Our target is a recombinase family protein from Brevibacillus.

Target sequence: MKMIGVYSRTATKDEEAIKLQKEKCLMLIEKGRKVIFFTDNGVSGLENDRDGIAAMFEVARHNALERVIAVEPSRFSRDTNELSRIESDLRKYGVIIQYADTSTSDTVLLH

Starting binder: MTIEELMIEMLKKYPNNVEVALLDEPIPIFKYDEDEGKLYLIEVDKDGNENIYEITDEEAKYMLQ

Computed backbone of the complex, before any changes:
Amino acid sequence: MKMIGVYSRTATKDEEAIKLQKEKCLMLIEKGRKVIFFTDNGVSGLENDRDGIAAMFEVARHNALERVIAVEPSRFSRDTNELSRIESDLRKYGVIIQYADTSTSDTVLLH
Amino acid sequence: MTIEELMIEMLKKYPNNVEVALLDEPIPIFKYDEDEGKLYLIEVDKDGNENIYEITDEEAKYMLQ
């Protein structure tokens, strides 16, 4: 059975913010599933070559991801063009994209 | 390769960026420590206490099946 991915990112190193993002995403996952966490802790959403993103696509290329969850789209990138490319590439690998938080909060926007 | 083998490979290749879990109660989390070269299982009990165990690749593969 394919894994479910959870992607988390903060612009400055913040273990508690990462933990909160993971907890929010885990609420969307049924019990008994295999989960892989991809984390870029202290990495700007405008920075290229993020290892958490690279790991995510490596698993996707093995056809091993059913879906990937982030709290909101800016976790993947704050650059609209890069965000669109990430989403498009995930969909090409057959990965479903979910966002756990449909409302933007001041905590999320500070990064 | 199997999904379990891929999970272990990803833990080792991206030790600062990848963790693996089975969504159960308690939730076992698997993490690789690059500095020690060791694979760990982390379990949080009902009281919130973390229990950390060193495990082998084969033990992790068995648990992840």

Every structure here is a computed model, and every binding outcome is predicted from those models rather than measured.

## Candidate 1: L23Y and L64F

We begin with binder L23, which rests against target L26, I29 and V35, and binder L64, whose backbone hydrogen-bonds to target K34. When you put L23Y and L64F into the binder, predicted affinity holds about level, so the starting binder remains our parent sequence. The tyrosine trades target V35 for E30 and K31. Both positions keep their backbone hydrogen bonds, which may be why the rings are tolerated.

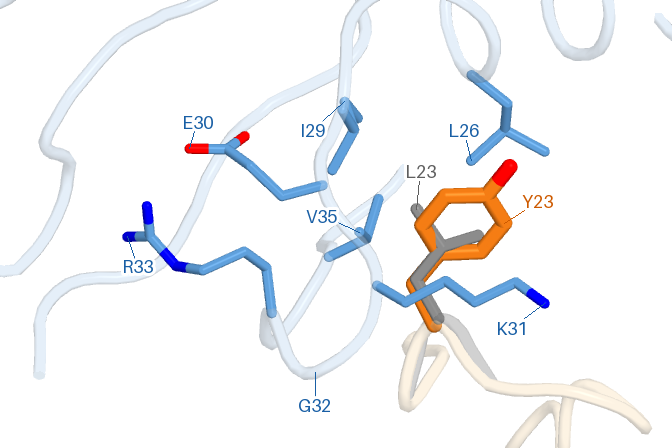
Here is L23Y near target L26, I29, E30, K31 and V35, with the old side chain gray, the new one orange and the target's residues blue. Here and below, any dashes link polar atoms that lie close in one sampled model; some don't hold up in repeat predictions, and the text doesn't count them.

## Candidate 2: K13Q and V18L

Binder K13 forms a salt bridge with target E58, while binder V18 lies against target I36 and F38. The K13Q and V18L variant shows poorer predicted binding, and we set it aside. Glutamine offers E58 only a hydrogen bond, and leucine keeps valine's partners. The cost could be the lost charge pair, leucine's different shape, or both.

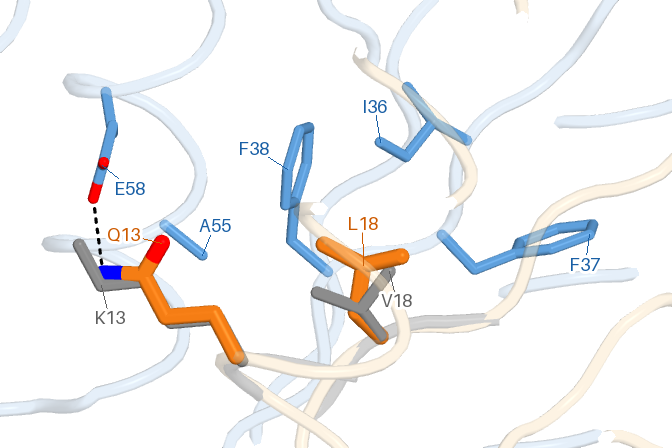
V18L and K13Q appear with target I36, F38 and E58.

## Candidate 3: E43I

E43, in the binder's third strand, has no stable contact with the target. E43I is worth a look, because it improves predicted binding, and it enters the parent sequence. Isoleucine makes no stable contact either, so the interface doesn't explain this. Perhaps its preference for strands steadies the fold.

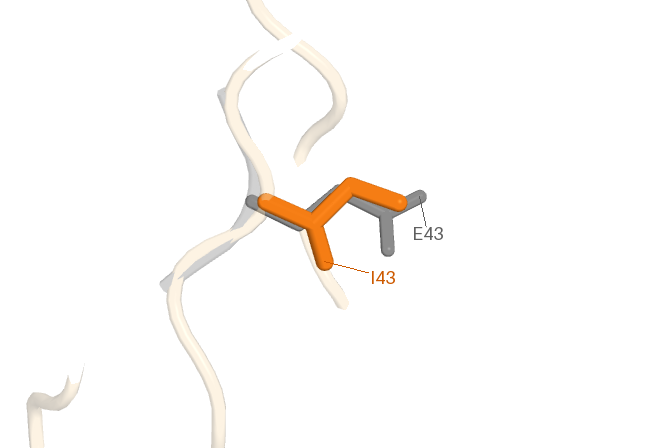
This is E43I, with no target residue close enough to draw.

## Candidate 4: L39F and D57E

Binder L39, in the third strand, and D57, in the second helix, also lack steady target partners. With L39F and D57E in place, predicted affinity rises, and we carry both forward. Neither new residue engages the target. An effect within the binder is plausible, but we can't say which change is responsible.

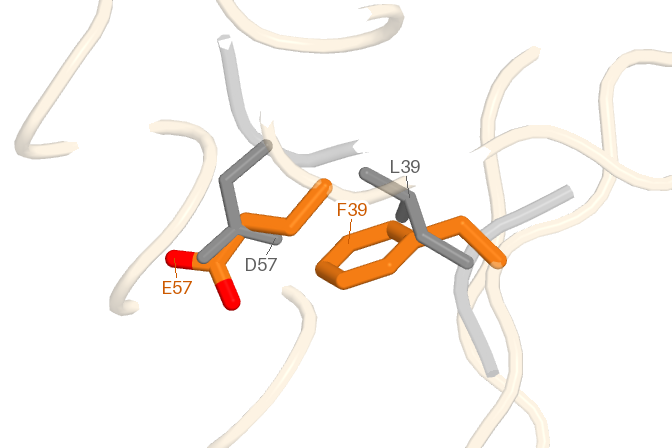
L39F and D57E are shown with no target residue in range.

## Candidate 5: M7S

Now to the binder's first helix, where M7 leans on target M3 and K34. The M7S variant shows essentially unchanged binding in the prediction, and the parent sequence keeps methionine. Serine only grazes those two residues, but binder V20 now meets target K34, which may compensate.

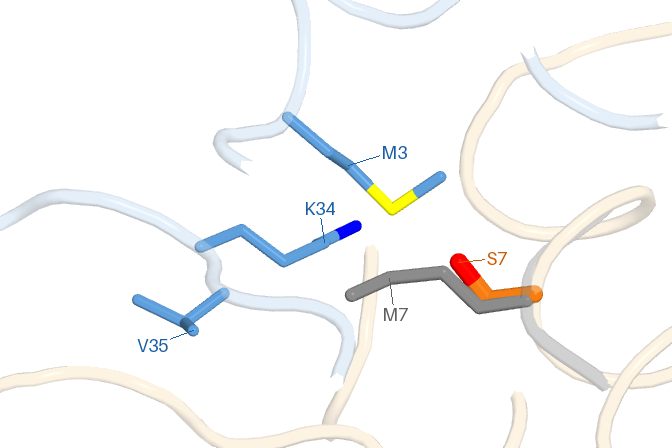
M7S sits beside target M3, K34 and V35.

## Candidate 6: L6A, Y14A and E19K

Binder L6 touches target H62. Binder Y14 covers target D51, A54 and A55 and hydrogen-bonds to E58, while binder E19 makes a salt bridge with target K22. Together, L6A, Y14A and E19K greatly impair predicted binding and are dropped. The alanines give up nearly all those contacts, and the new lysine puts a positive charge beside target K22. Any of the three could contribute.

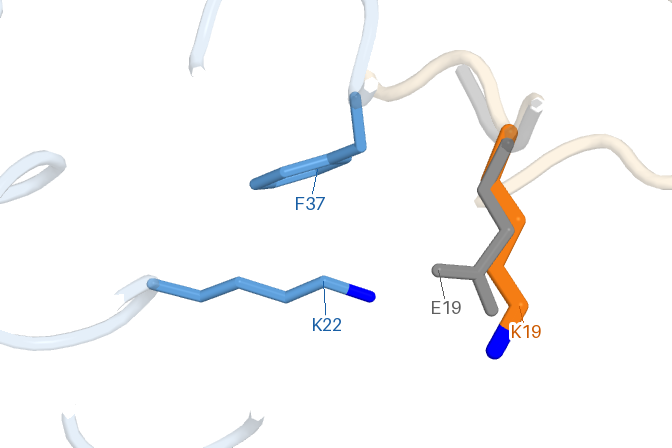
E19K is drawn with target K22 and F37.

## Candidate 7: V20I

In the binder's first strand, V20 sits against target I36. When you introduce V20I, computed affinity stays about the same, and so we keep the parent sequence. Isoleucine still meets I36, and binder A21 picks up target F37. One greasy, beta-branched side chain seems able to stand in for another here.

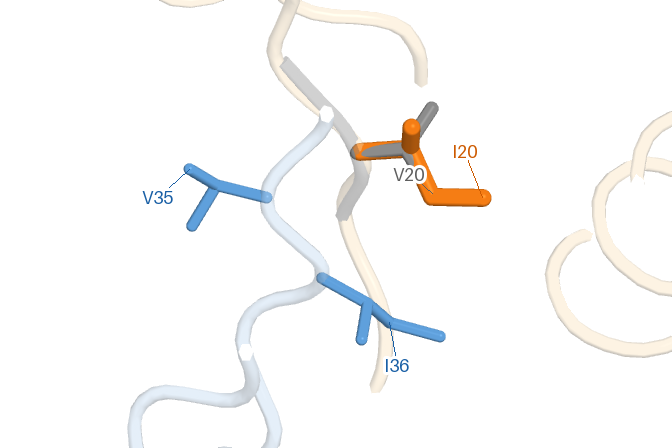
Here we see V20I next to target V35 and I36.

## Candidate 8: N17G, V18M and Q65W

Binder N17, in a loop, hydrogen-bonds to target T39 and D40 and touches D51. Binder V18 contacts target I36 and F38, and the binder's last residue, Q65, just brushes target K34. The N17G, V18M and Q65W variant shows much poorer predicted binding and isn't kept.

Glycine retains only the backbone-to-backbone bond with T39. Methionine reaches further, adding target A55, and tryptophan remains peripheral. Losing asparagine's hydrogen bonds is a likely cost, though the longer residue at position 18 may matter too.

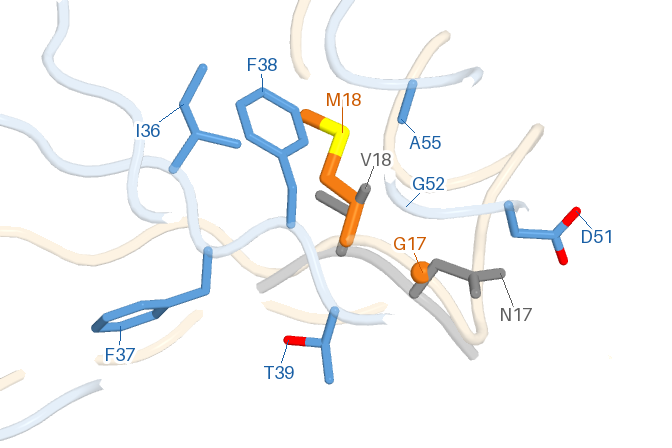
N17G and V18M appear among target I36, F38, T39, D51 and A55.

## Candidate 9: Y14K, N17E and V18A

Binder Y14 and N17 both touch target D51, and binder V18 covers target I36 and F38. Combining Y14K, N17E and V18A sharply weakens modelled binding, so the parent sequence stands. Lysine gains a salt bridge to D51 but loses tyrosine's contacts with target A54 and E58. Glutamate brings a negative charge near that same aspartate, and alanine falls short of I36 and F38. One new charge pair apparently can't pay for all that.

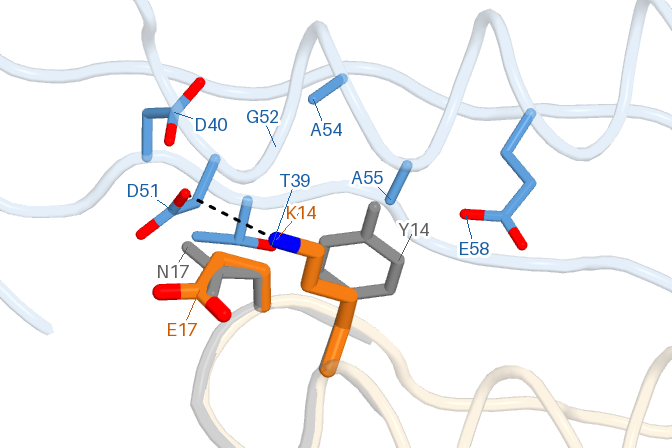
N17E and Y14K are shown with target T39, D40, D51, A55 and E58.

## Candidate 10: N17D, A21V and L23F

Binder N17 hydrogen-bonds to target D40, binder A21 pairs backbones with target V35, and binder L23 currently touches target I29 and K31. When you put in N17D, A21V and L23F, predicted affinity falls steeply, and we discard them. Valine adds contact with target F37, and phenylalanine with target L26 and E30. Aspartate, however, loses two of asparagine's hydrogen bonds and sits near the target's acidic D40 and D51. That makes it the leading suspect, though it isn't tested alone.

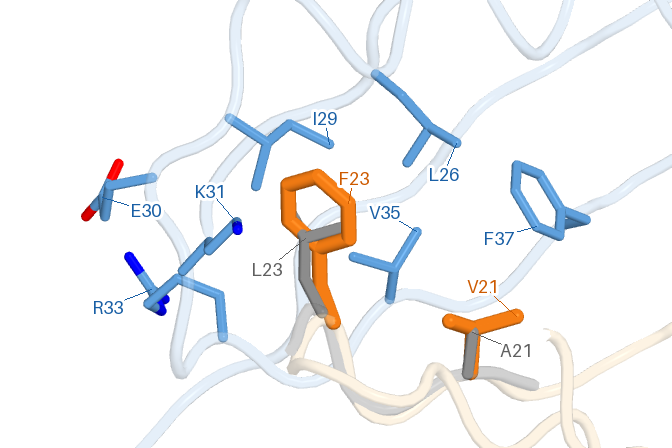
L23F and A21V lie along target L26, I29, E30, K31, V35 and F37.

## Candidate 11: A21P and Q65D

Binder A21 shares a backbone hydrogen bond with target V35, while binder Q65 hardly reaches target K34. The A21P and Q65D variant shows far poorer computed binding and goes no further. Proline touches target V35 and F37, but the backbone bond is gone, as is the one from binder L23 to target G32. Aspartate stays on the fringe. Proline has no amide hydrogen to donate, so it probably disrupts the pairing of the two strands.

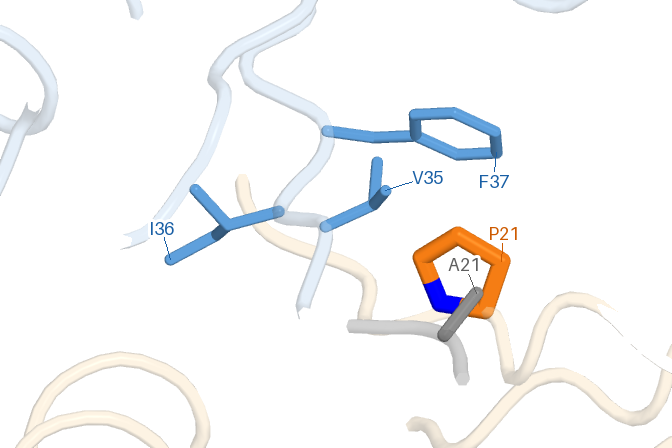
This view shows A21P with target V35, I36 and F37.

## Candidate 12: V18W

We return to binder V18, on target I36 and F38. V18W, a change made on its own, severely impairs predicted binding, so valine stays. Tryptophan touches the same two residues, but binder V20 loses its hold on I36. The large ring likely crowds a spot that suits something compact.

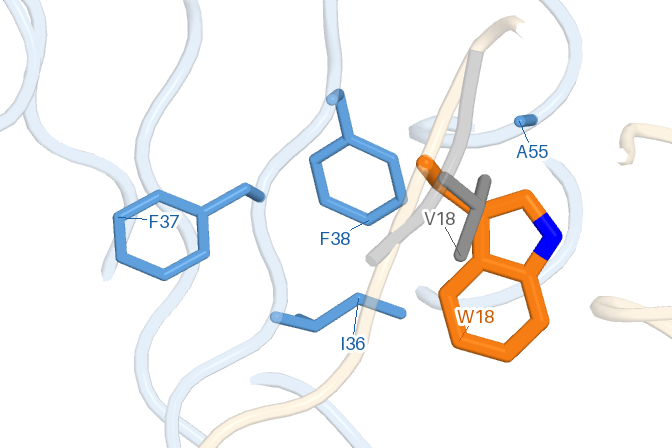
V18W faces target I36, F37, F38 and A55.

## Candidate 13: E19A and A21F

Binder E19 pairs with target K22 and lies against F37, and binder A21 bonds to the backbone of target V35. When you make E19A and A21F, expected affinity drops a long way, and neither is kept. The backbone bonds survive, and phenylalanine reaches F37, but position 19 loses its salt bridge and its packing. That loss, the ring's bulk, or both may be responsible.

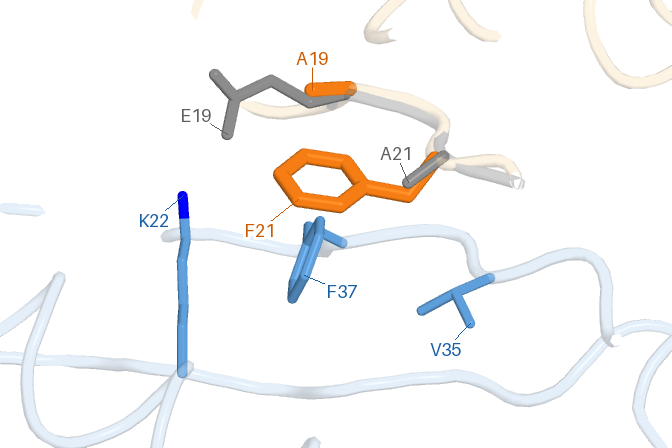
A21F and E19A are drawn beside target K22, V35 and F37.

## Candidate 14: V18D and A21V

Again we start from binder V18 on target I36 and F38, and binder A21 paired with target V35. The V18D and A21V variant shows far weaker predicted binding and is left behind. The model can't place this binder reliably, so we have no contacts to read. Pressing a charge against that hydrophobic pair would plausibly be costly, although A21V may share the blame.

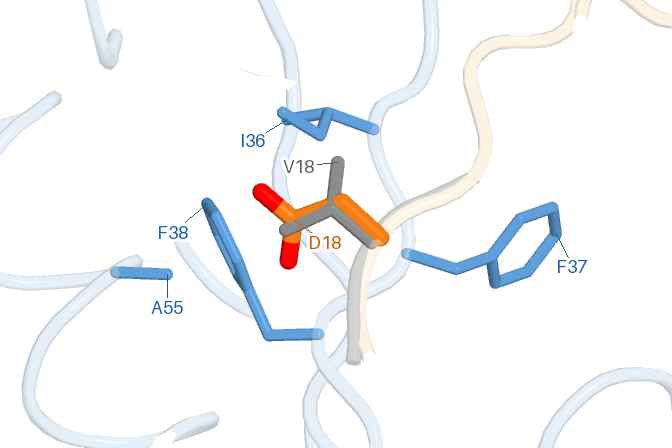
V18D is pictured with target I36, F37, F38 and A55.

## Candidate 15: V20T

Binder V20 rests on target I36, and V20T replaces one of its methyl groups with a hydroxyl. This impairs predicted binding, and the parent sequence stays. Threonine still touches I36 and has nearly valine's shape. Since isoleucine is tolerated here, the added polarity is the likely problem.

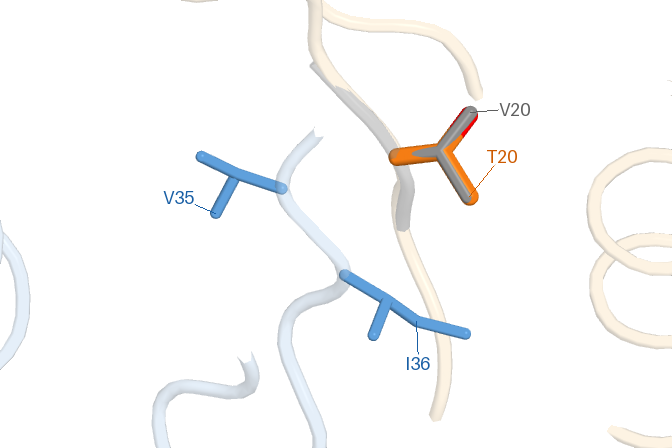
V20T appears alongside target V35 and I36.

## Candidate 16: V20Y and E25Q

Binder V20 contacts target I36, and binder E25, in a loop, forms a salt bridge with target K31. When you put in V20Y and E25Q, modelled affinity falls heavily, and we keep neither. Tyrosine leaves I36 for target M3, K34 and V35, while binder M7 and L64 lose their contacts with K34. Glutamine gives up the salt bridge. The ring may be displacing its neighbours, but we can't separate that from the lost charge.

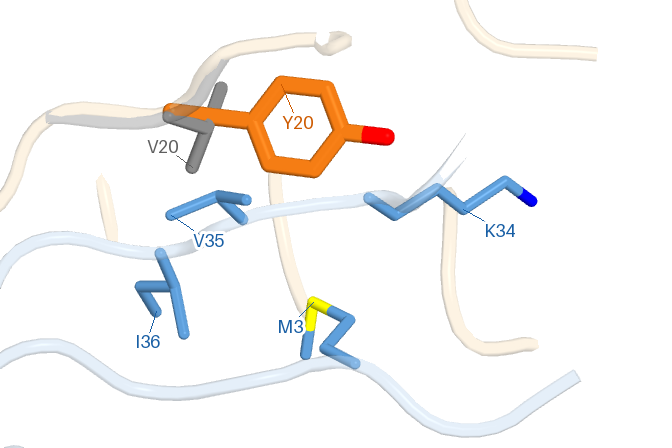
V20Y is shown among target M3, K34, V35 and I36.

## Candidate 17: K13E, V20I and A21G

Binder K13, V20 and A21 meet target E58, I36 and V35, respectively. The K13E, V20I and A21G variant shows poorer predicted binding and isn't adopted. Isoleucine keeps the packing and glycine the backbone bond, but glutamate turns a salt bridge into a meeting of like charges. V20I alone makes little difference, which points toward the charge reversal or glycine's flexibility.

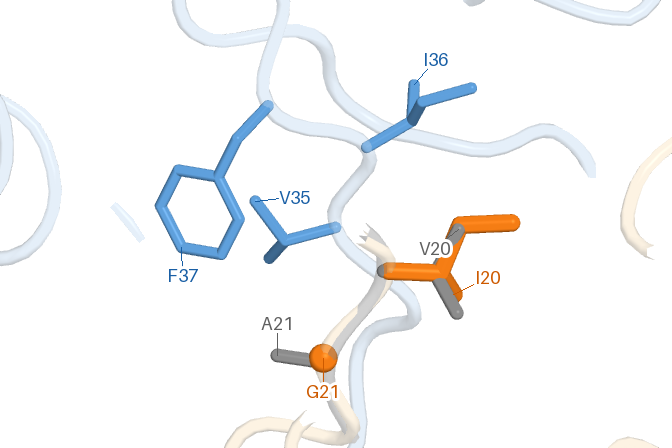
A21G and V20I run beside target V35, I36 and F37.

## Candidate 18: M10L, K46E and E57D

M10, in the binder's first helix, nestles against target A55, E58 and V59. Binder K46 and E57 have no regular target partners. Taken together, M10L, K46E and E57D strongly impair computed binding and are dropped. Leucine keeps methionine's partners, the other two stay out of contact, and binder V18 loses target F38. A shift in fit is possible, but the contacts don't clearly explain so large a loss.

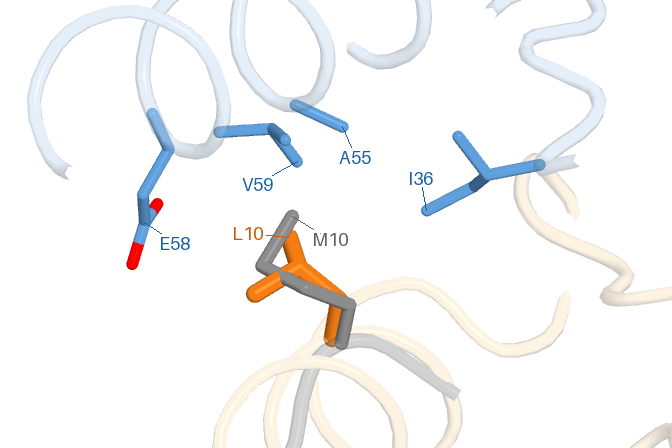
Here is M10L with target I36, A55, E58 and V59.

## Candidate 19: M7S, D24K and P28H

Binder M7 lies on target M3 and K34. D24, in a binder loop, and P28, in its second strand, make no lasting target contact. When you put M7S, D24K and P28H into the binder, predicted affinity rises, and all three join the parent sequence.

Serine again just grazes the target, and the other two still have no steady partner. Binder V20, A21 and L23 gain contacts with target K34, F37 and L26, respectively, while binder E4 and E25 lose their salt bridges. M7S alone is about neutral, so the gain probably involves D24K, P28H or the combination, perhaps by letting the first strand settle more closely.

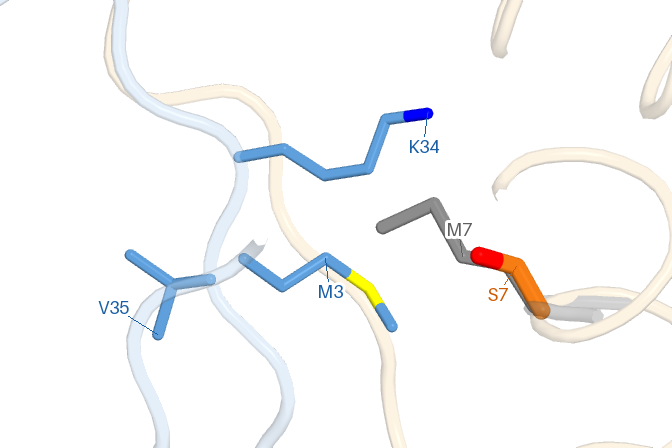
M7S is seen with target M3, K34 and V35.

## The resulting design

Candidate 19 is our best overall. It carries M7S, D24K, P28H, L39F, E43I and D57E, its interface is modelled with confidence, and it is predicted to bind far better than the starting binder.

Final sequence: MTIEELSIEMLKKYPNNVEVALLKEPIHIFKYDEDEGKFYLIIVDKDGNENIYEITEEEAKYMLQ

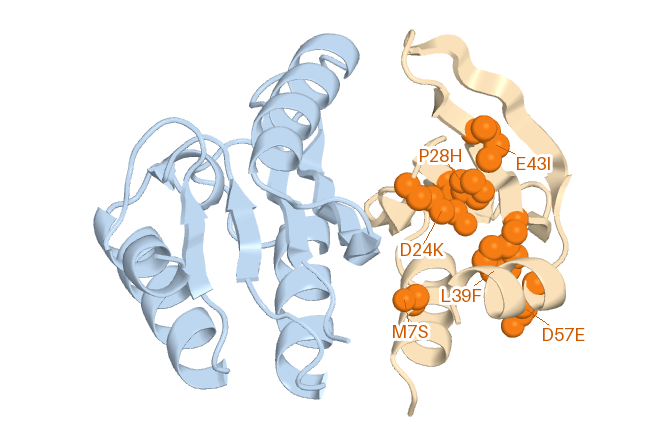
The whole final complex has the target in pale blue and the binder in pale orange, with side chains that differ from the start as orange spheres.

## What this target wants

The predictions favor a binder that lays a strand along the target's own, with backbone hydrogen bonds from binder positions 17, 19, 21 and 23 to target T39, F37, V35, and G32 and R33. Over target I36 and F38, they favor compact hydrophobic side chains: valine at binder position 18, and valine or isoleucine at 20. Alanine suits position 21, while 23 accepts leucine or tyrosine.

Around that strand, they favor binder N17 hydrogen-bonding to target T39 and D40, binder E19 paired with target K22, and binder K13 paired with target E58. Binder M10 and Y14 cover the target helix around A55. These preferences come from combined changes, so each is less certain individually.

The predictions argue against large rings or polar groups at binder positions 18 and 20, proline in the pairing strand, acids at 13 or 17, and lysine at 19. Every predicted gain leaves the core interface residues intact and includes changes with no steady target contact, so the favored approach is to preserve that core and explore the binder around it.